# Fitting a nanobody to a glycine-rich protein surface

How does a binder grip a surface where many residues have no side chain? The target here, a cytoplasmic protein from Bacillaceae, presents strands bearing isoleucines and charged residues, joined by glycine-containing loops. A binder has to cover nonpolar groups and exposed backbone while leaving nearby charges access to water or a partner.

Target sequence: MTKEKNKNLKVIGEGSYPGGDYEKIKVIGRGEIFEDVCSQETKIIGEYHIKGKATMEHVHVTGKLSIDEELNSNRIKVIGELNVRKSMKANTLDMRGFLNGAGNVELEKMSLKGGFNITELLNVGDLQANLQVAPSKVGEIGGEKIIIKSRSFLKRSYTLEAEVIEGDKIYLEHTTAKIVRGNDIEIGPNCHIDKVEYRSTFTNKEKNSKNILQVNQI

Starting binder, a nanobody (VHH): QLQLQESGPGLVKPSETLSLTCTVSGGSIEIKYLNWGWIRQPPGKGLEWIGDIDHRGKTNYNPSLENRVTISVDTSKNQFSLKLSSVTAADTAVYYCARVIVIHGGARLFDVRGQGTLVTVSS

Computed backbone of the complex, before any changes:
């Protein structure tokens, strides 16, 4: 009988490693896995690149994690940069920095202080973002609770550009979108929205402004 | 537990050089892809990035300060330093050392910083 759940990978400095099933992956410096990988715990200080598919239950990164294929996870914490070249799914993402997603991103809860570039769909139950560090862009956001704020301690404000934002309860700041649709929608400062479609309540805190071209109750 | 501690004089005369040292404990300053740097907050204003240095000694400076700034590292003491020459009252600020992560588009994230030290430029 082969048991692989006690297999660990420890990289101090630089290394290139095969894929497989690991219990723990620890990188200090730079690491690469050139095949598909599974792990229970992954901790990275520095830079790590996975060329295959990644199934990593608990991920903690200080620095940069890049994945060329899909990422499936439970809990992800990143201080730095996360790049996923295909789809990504997890329960929680807690992040300070920048997220790049080339496919769909599916989460139950996302807490971000930073920016994101998600080409397709960000589908998330509870999204709380404080826009910082870089401009953000997304095709579509879908969710239950969507809160986008722009609070930075540096002398810059950052924006979100989206095609569609749809959810139950939505609060937006510094957001440009074509369509915002939901039950309860509140629009804060510095938004530019072509159309708002609301079912229950709508509030625009930018009074006497043309920041929203069309508002329809649906 | 990574900790950063600033040290240096709290009072500097105009035209002189402000000199600060940051001591890093609980971690090595030689870790790749993490930079070490300085930020400051003048009274009543926001934070300003001064510059940072990587593990190889490559420096990046705020263009508005670059002709007056030198950042260096001493790996044997696990320390890095700031020298800011020809100071004026405008350089009065709380100075922080920090670990810096350079991310998308060259943006800087300061994930760990010291408690800060007030440097006053006054006659």
């Amino acid at each position: 009988m082969t048991k692989e759940k006690n297999k660990n990978l420890k990289v101090i400095g630089e290394g290139s490693y095969p894929g497989g099933d690991y219990e723990k992956i620890k990188v200090i410096g730079r690491g690469e896995i050139f095949e598909d990988v599974c792990s229970q715990e992954t901790k990275i200080i520095g830079e790590y690149h996975i060329k295959g598919k990644a199934t990593m239950e608990h991920v903690h990164v200080t620095g940069k994690l890049s994945i060329d294929e899909e990422l499936n996870s439970n809990r992800i914490k990143v201080i730095g940069e996360l790049n996923v070249r295909k789809s990504m799914k997890a329960n929680t993402l807690d992040m300070r920095g920048f997220l790049n997603g080339a496919g769909n991103v599916e989460l139950e809860k996302m807490s971000l202080k930073g920016g994101f570039n998600i080409t397709e769909l960000l589908n998330v139950g509870d999204l709380q973002a404080n826009l910082q560090v870089a401009p953000s862009k997304v095709g579509e956001i879908g969710g239950e609770k969507i809160i986008i704020k722009s609070r930075s301690f540096l002398k810059r404000s950052y924006t979100l550009e989206a095609e569609v934002i749809e959810g139950d309860k939505i609060y937006l700041e510094h957001t440009t979108a074509k369509i915002v649709r939901g039950n309860d929608i509140e629009i804060g400062p510095n938004c530019h929205i072509d159309k708002v479609e609301y079912r229950s309540t709508f509030t625009n805190k930018e009074k006497n402004s043309k920041n929203i071209l069309q508002v329809n109750q649906i | 537990q990574l900790q950063l501690q600033e040290s240096g004089p709290g009072l500097v005369k105009p035209s002189e050089t402000l000199s600060l040292t940051c001591t890093v404990s609980g971690g090595s300053i030689e870790i790749k892809y993490l930079n070490w740097g300085w930020i400051r907050q003048p009274p009543g204003k926001g934070l300003e990035w001064i510059g940072d240095i990587d593990h190889r000694g490559k420096t990046n400076y705020n263009p508005s300060l670059e002709n007056r700034v030198t950042i260096s590292v001493d790996t044997s003491k696990n320390q890095f330093s700031l020298k800011l020459s020809s100071v004026t009252a405008a350089d009065t600020a709380v100075y922080y050392c920090a670990r810096v992560i350079v991310i998308h588009g060259g943006a800087r994230l300061f994930d760990v910083r010291g408690q800060g030290t007030l440097v006053t430029v006054s006659s």

All structures and binding outcomes below are computational estimates, and none has been measured. Residues are numbered sequentially along each chain, without an antibody numbering scheme. Each design modifies the baseline, the best binder so far, in its recognition loops (CDR1, CDR2 or CDR3).

## 1. Isoleucine 103 to tyrosine

Isoleucine 103 to tyrosine appears strongly detrimental to predicted binding. In the baseline, this CDR3 residue rests against the target's Gly80, Gly97 and Val133, whereas the variant has no reliable bound pose. Glycines let a side chain approach the backbone closely, which may leave too little room for a large ring. Ile103 stays.

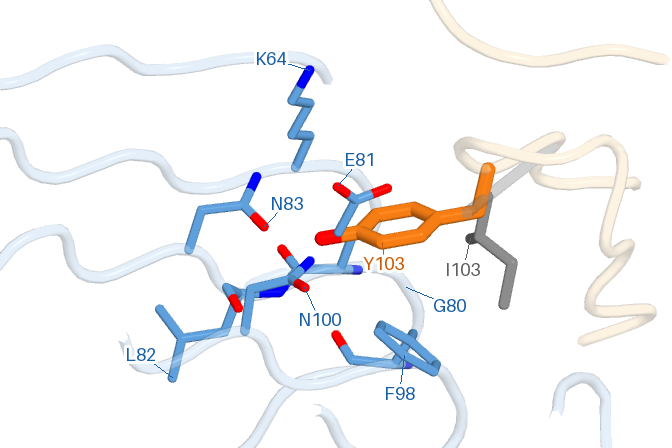
Isoleucine 103 to tyrosine, overlaid on the baseline pose near target Gly80, Glu81 and Phe98, with the old side chain gray, the new one orange and target residues blue. The close-ups each come from a single predicted structure, whose polar contacts are dashed; the discussion ignores those that don't recur across predictions.

## 2. Arginine 99 to glycine

The arginine 99 to glycine substitution reduces predicted affinity and is dropped. Arg99, in CDR3, only grazes the target's Thr62, yet without it the binder cannot be placed confidently. So faint a contact does not explain the loss.

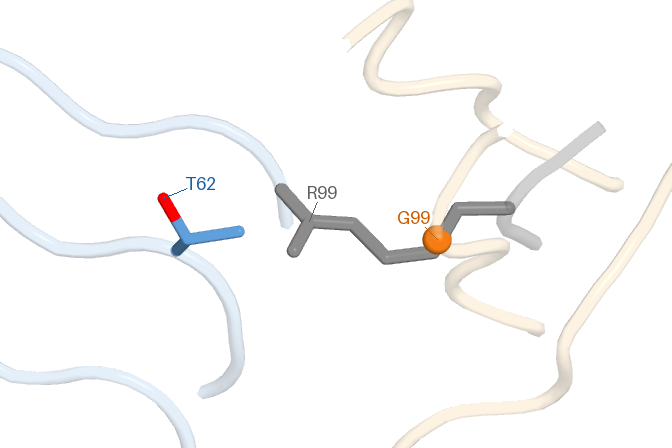
Arginine 99 to glycine, beside target Thr62.

## 3. Aspartate 111 to isoleucine

Our model suggests that aspartate 111 to isoleucine greatly hinders recognition of the target. Asp111, in CDR3, lies against the target's Ile79, so a nonpolar replacement sounds reasonable, but no dependable pose emerges. The carboxylate may support the loop's shape or complement a nearby positive charge. Asp111 is retained.

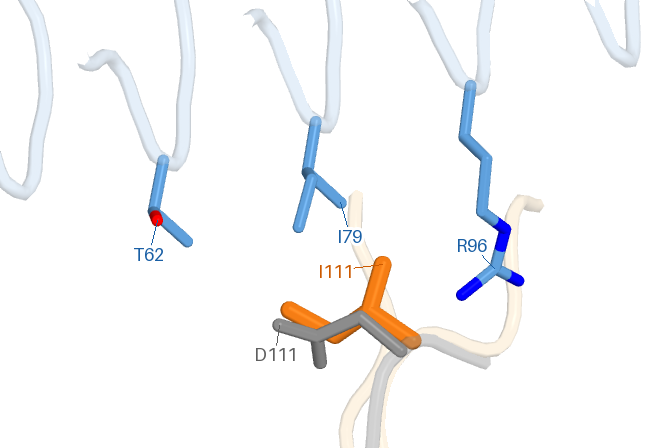
Aspartate 111 to isoleucine, near target Thr62, Ile79 and Arg96.

## 4. Phenylalanine 110 to glycine

Against the baseline, phenylalanine 110 to glycine gives roughly equivalent predicted binding. With either residue, this CDR3 position hydrogen-bonds through its backbone to the target's Arg96. That bond needs no binder side chain, which probably explains the tolerance. The baseline keeps Phe110.

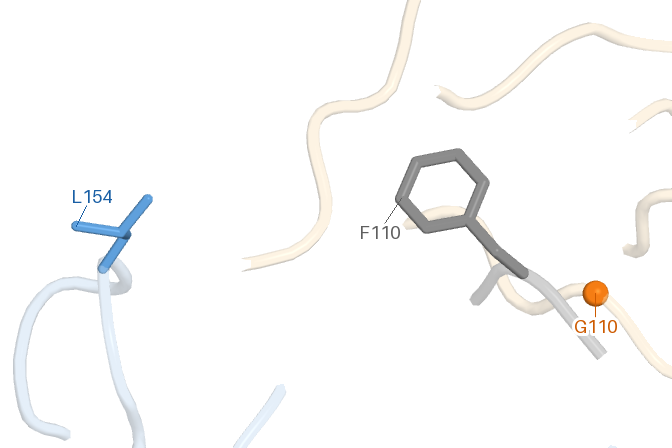
Phenylalanine 110 to glycine, near target Leu154.

## 5. Isoleucine 31 to phenylalanine

Once isoleucine 31 becomes phenylalanine, the binder is expected to bind more tightly. The original CDR1 side chain touches the target's Ile28, while the ring reaches both Ile28 and Ile45. Covering more of this nonpolar patch plausibly accounts for the gain. Phe31 joins the baseline.

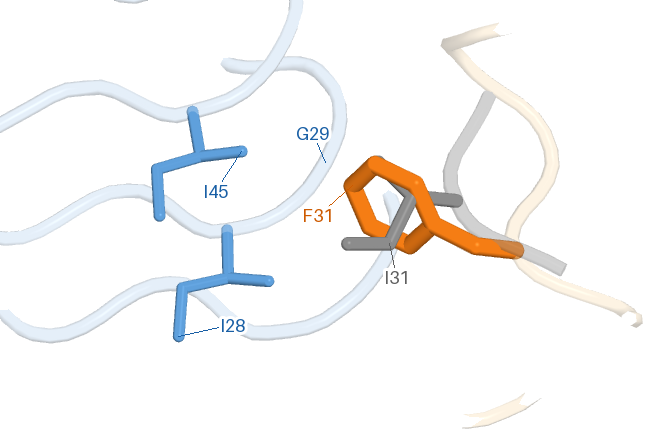
Isoleucine 31 to phenylalanine, with target Ile28, Gly29 and Ile45.

## 6. Tyrosine 33 to phenylalanine and phenylalanine 110 to methionine

Tyrosine 33 to phenylalanine, together with phenylalanine 110 to methionine, seems unfavorable to modelled binding. In the current baseline, Tyr33 of CDR1 covers the target's Glu14, Gly29 and Arg30 and hydrogen-bonds to Glu14, while the binder's Phe110 only brushes target Arg96. The variant's placement is uncertain. Losing the hydroxyl may matter, but the two effects cannot be separated, and neither substitution is kept.

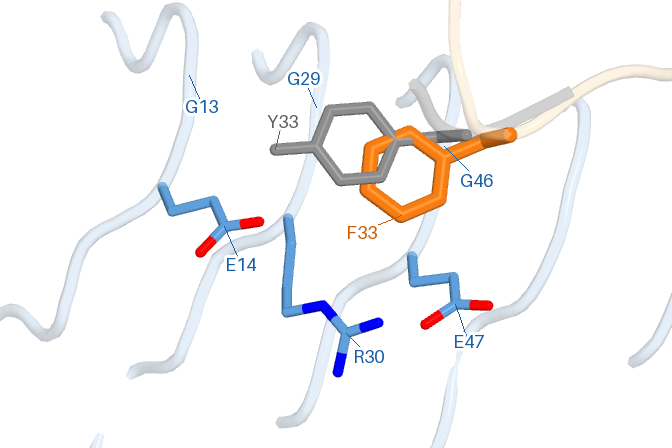
Tyrosine 33 to phenylalanine, near target Glu14, Gly29 and Arg30.

## 7. Tyrosine 33 to arginine

Tyrosine 33 to arginine appears highly detrimental to computed binding. Arginine could in principle replace the hydrogen bond to the target's Glu14 with a salt bridge, but no convincing pose results. The target's Arg30 may repel it, and a flexible chain may cover target Gly29 less well than a ring. Tyr33 remains.

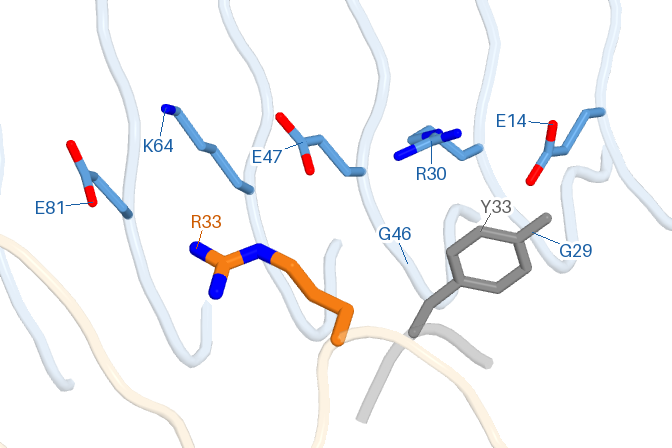
Tyrosine 33 to arginine, among target Glu14, Gly29, Arg30 and Glu47.

## 8. Arginine 56 to serine and isoleucine 103 to valine

The paired substitutions arginine 56 to serine and isoleucine 103 to valine are about neutral for predicted affinity. Position 56, in CDR2, makes no lasting contact either way. The binder's Ile103 meets target Gly80, Glu81, Gly97 and Val133, whereas valine retains only Gly80. A smaller branched side chain seems tolerable, unless the serine masks a cost. The baseline is unchanged.

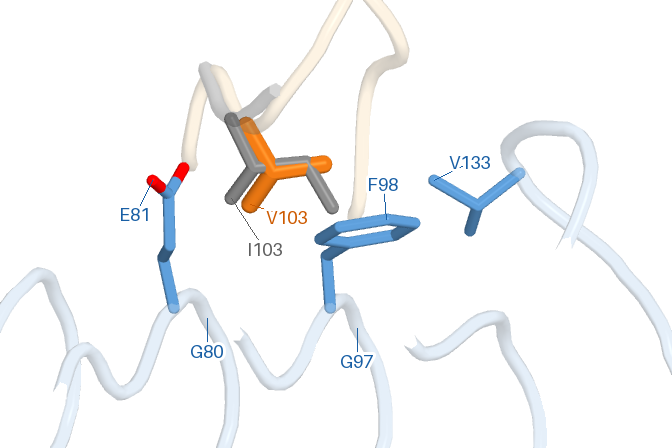
Isoleucine 103 to valine, with target Gly80, Glu81, Gly97 and Val133.

## 9. Isoleucine 101 to valine

Our model suggests that isoleucine 101 to valine hinders recognition. Ile101, in CDR3, sits against the target's Thr62 and Ile79, while valine only skims these and the neighboring Gly63 and Gly80. Isoleucine's extra carbon probably supplies the reach for close packing, and Ile101 stays.

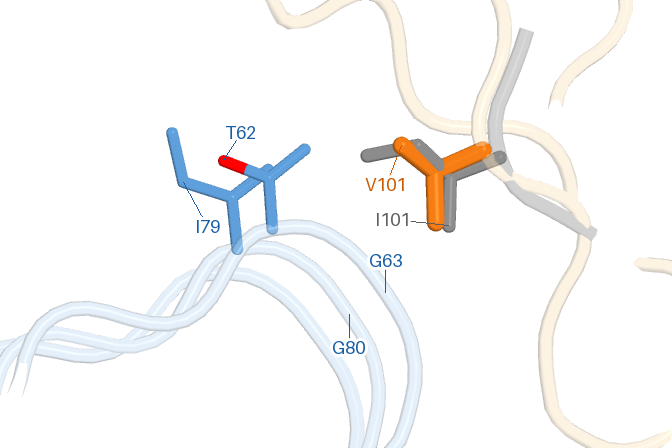
Isoleucine 101 to valine, with target Thr62, Gly63, Ile79 and Gly80.

## 10. Lysine 32 to glycine

Compared with the baseline, lysine 32 to glycine gives better predicted binding. The CDR1 lysine forms a salt bridge with the target's Glu14 and glycine makes no persistent contact, so the contacts do not explain the gain. Salt bridges can cost as much in lost hydration and mobility as they return. Gly32 is carried forward.

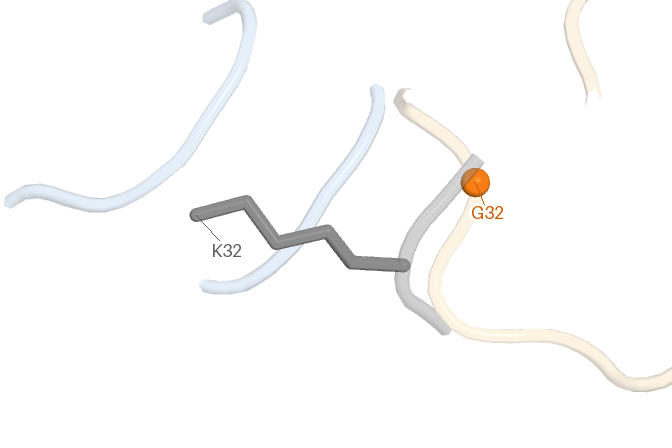
Lysine 32 to glycine, with the old binder overlaid on the new pose and no target residue close enough to draw.

## 11. Arginine 99 to tyrosine

Once arginine 99 becomes tyrosine, the binder is predicted to bind more loosely. Arginine lightly touches the target's Ile45 and Thr62, whereas tyrosine settles against Thr62. Binder Phe31 gains target Gly13 and binder Ile101 gains target Gly80, but binder Ile103 loses target Glu81. Added contacts need not mean a better fit, and Arg99 stays.

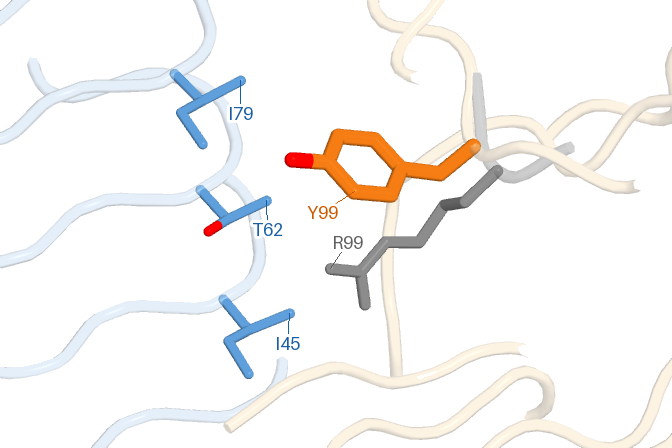
Arginine 99 to tyrosine, near target Ile45, Thr62 and Ile79.

## 12. Histidine 55 to tyrosine

Placed in the baseline, histidine 55 to tyrosine seems inconsequential for predicted binding. Neither ring engages the target consistently from this CDR2 position, which likely explains the indifference. His55 is kept.

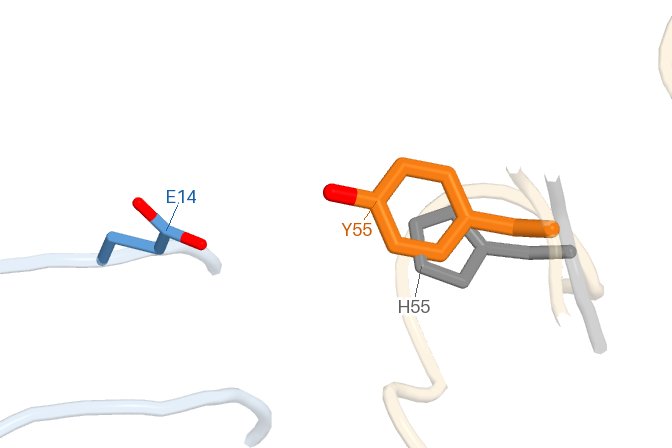
Histidine 55 to tyrosine, with target Glu14.

## 13. Arginine 99 to serine

Arginine 99 to serine appears severely detrimental to modelled binding and is discarded. Serine loses the light contacts with target Ile45 and Thr62, and the binder's Tyr33 trades its packing against target Glu14 for Gly46. This hints that position 99 influences how CDR1 sits.

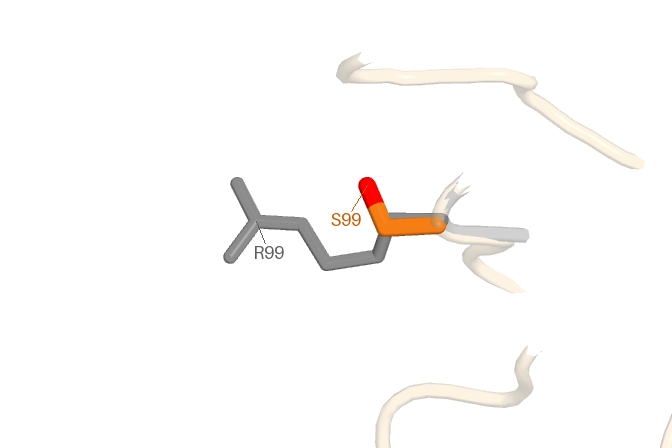
Arginine 99 to serine, with the old binder overlaid on the new pose and no target residue near enough to show.

## 14. Arginine 99 to lysine

The arginine 99 to lysine substitution reduces expected affinity. Lysine keeps a marginal contact with the target's Thr62 but loses Ile45. Binder Tyr33 exchanges target Arg30 for Ile28, and binder Leu109 gains target Arg96. Positive charge alone seems insufficient, so arginine's length or flat guanidinium group may matter. Arg99 remains.

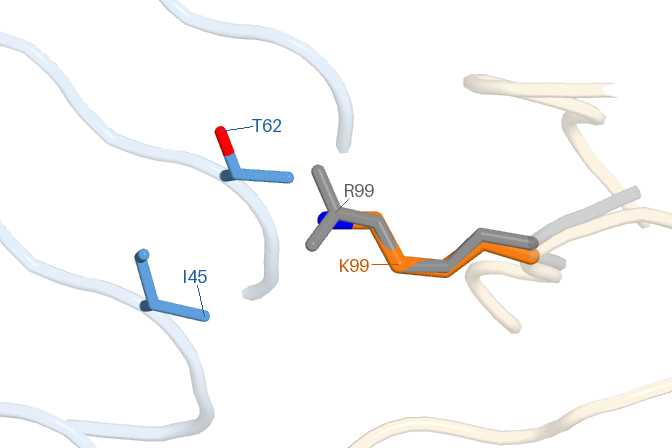
Arginine 99 to lysine, beside target Ile45 and Thr62.

## 15. Phenylalanine 110 to tryptophan and aspartate 111 to glycine

Our model suggests that phenylalanine 110 to tryptophan with aspartate 111 to glycine sharply hinders recognition. Both original residues brush the target's Arg96, and the aspartate also grazes its Thr62 and Ile79. The variant has no trustworthy pose and is dropped. Losing aspartate echoes design 3, although the bulky tryptophan could also be responsible.

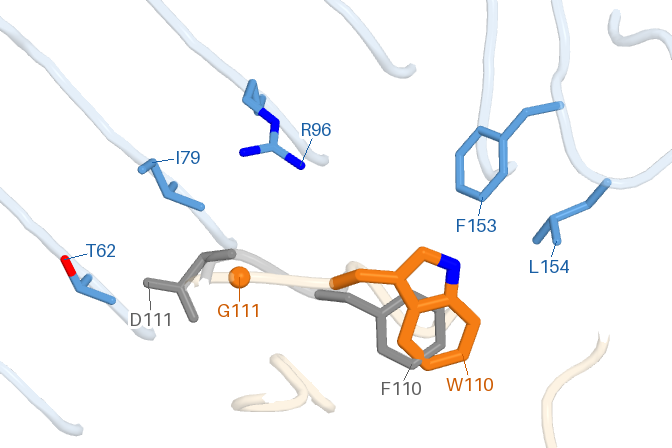
Phenylalanine 110 to tryptophan and aspartate 111 to glycine, overlaid on the baseline pose near target Thr62, Ile79, Arg96, Phe153 and Leu154.

## 16. Glycine 32 to glutamate and tyrosine 33 to histidine

Relative to the baseline, glycine 32 to glutamate with tyrosine 33 to histidine improves predicted binding. Where glycine has no stable contact, Glu32 lies against the target's Ile28 and Ile45, presumably through its methylene groups. His33 still covers target Glu14, Gly29 and Arg30, without tyrosine's hydrogen bond. Both substitutions are kept, and neither can be credited alone.

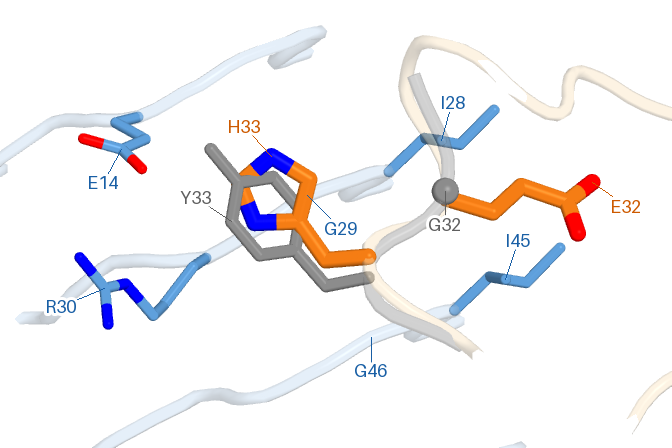
Glycine 32 to glutamate and tyrosine 33 to histidine, with target Glu14, Ile28, Gly29, Arg30 and Ile45.

## What the predictions favor

Design 16 is the best overall, with a confidently modelled interface and far better predicted binding than the starting nanobody. It differs from the start by Phe31, Glu32 and His33.

Final sequence: QLQLQESGPGLVKPSETLSLTCTVSGGSIEFEHLNWGWIRQPPGKGLEWIGDIDHRGKTNYNPSLENRVTISVDTSKNQFSLKLSSVTAADTAVYYCARVIVIHGGARLFDVRGQGTLVTVSS

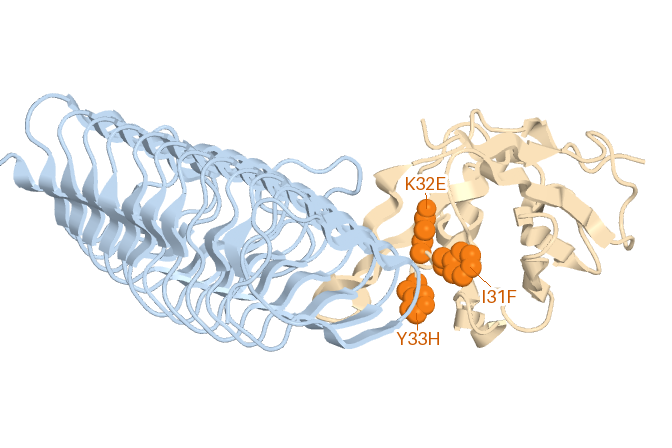
The final complex, with the target pale blue, the binder pale orange and side chains that differ from the start as orange spheres.

In CDR1, the predictions favor coverage of the target's isoleucines and glycine loops. Binder position 31 prefers phenylalanine to isoleucine, and in the final pose it meets target Ile12 and forms a backbone-to-backbone hydrogen bond with target Gly29. Position 32 does better without lysine, and best as glutamate paired with His33. Position 33 seems to suit a polar ring, tyrosine or histidine, while binder Leu34 covers target Gly46.

In CDR3, they favor branched nonpolar side chains: Ile101 over target Thr62, Gly63 and Ile79, and Ile103, or possibly valine, at target Gly80. Two untested binder residues also carry the interface. Leu109 meets target Ile79 and Arg96, and His104 rests on target Phe98 with a backbone hydrogen bond to Glu81.

The predictions also favor keeping the binder's Arg99 and Asp111 despite their modest contacts, whereas the side chain at 110 seems dispensable. The binder changes to avoid are replacing either of those charged residues, shortening Ile101, and placing tyrosine at 103 or arginine at 33.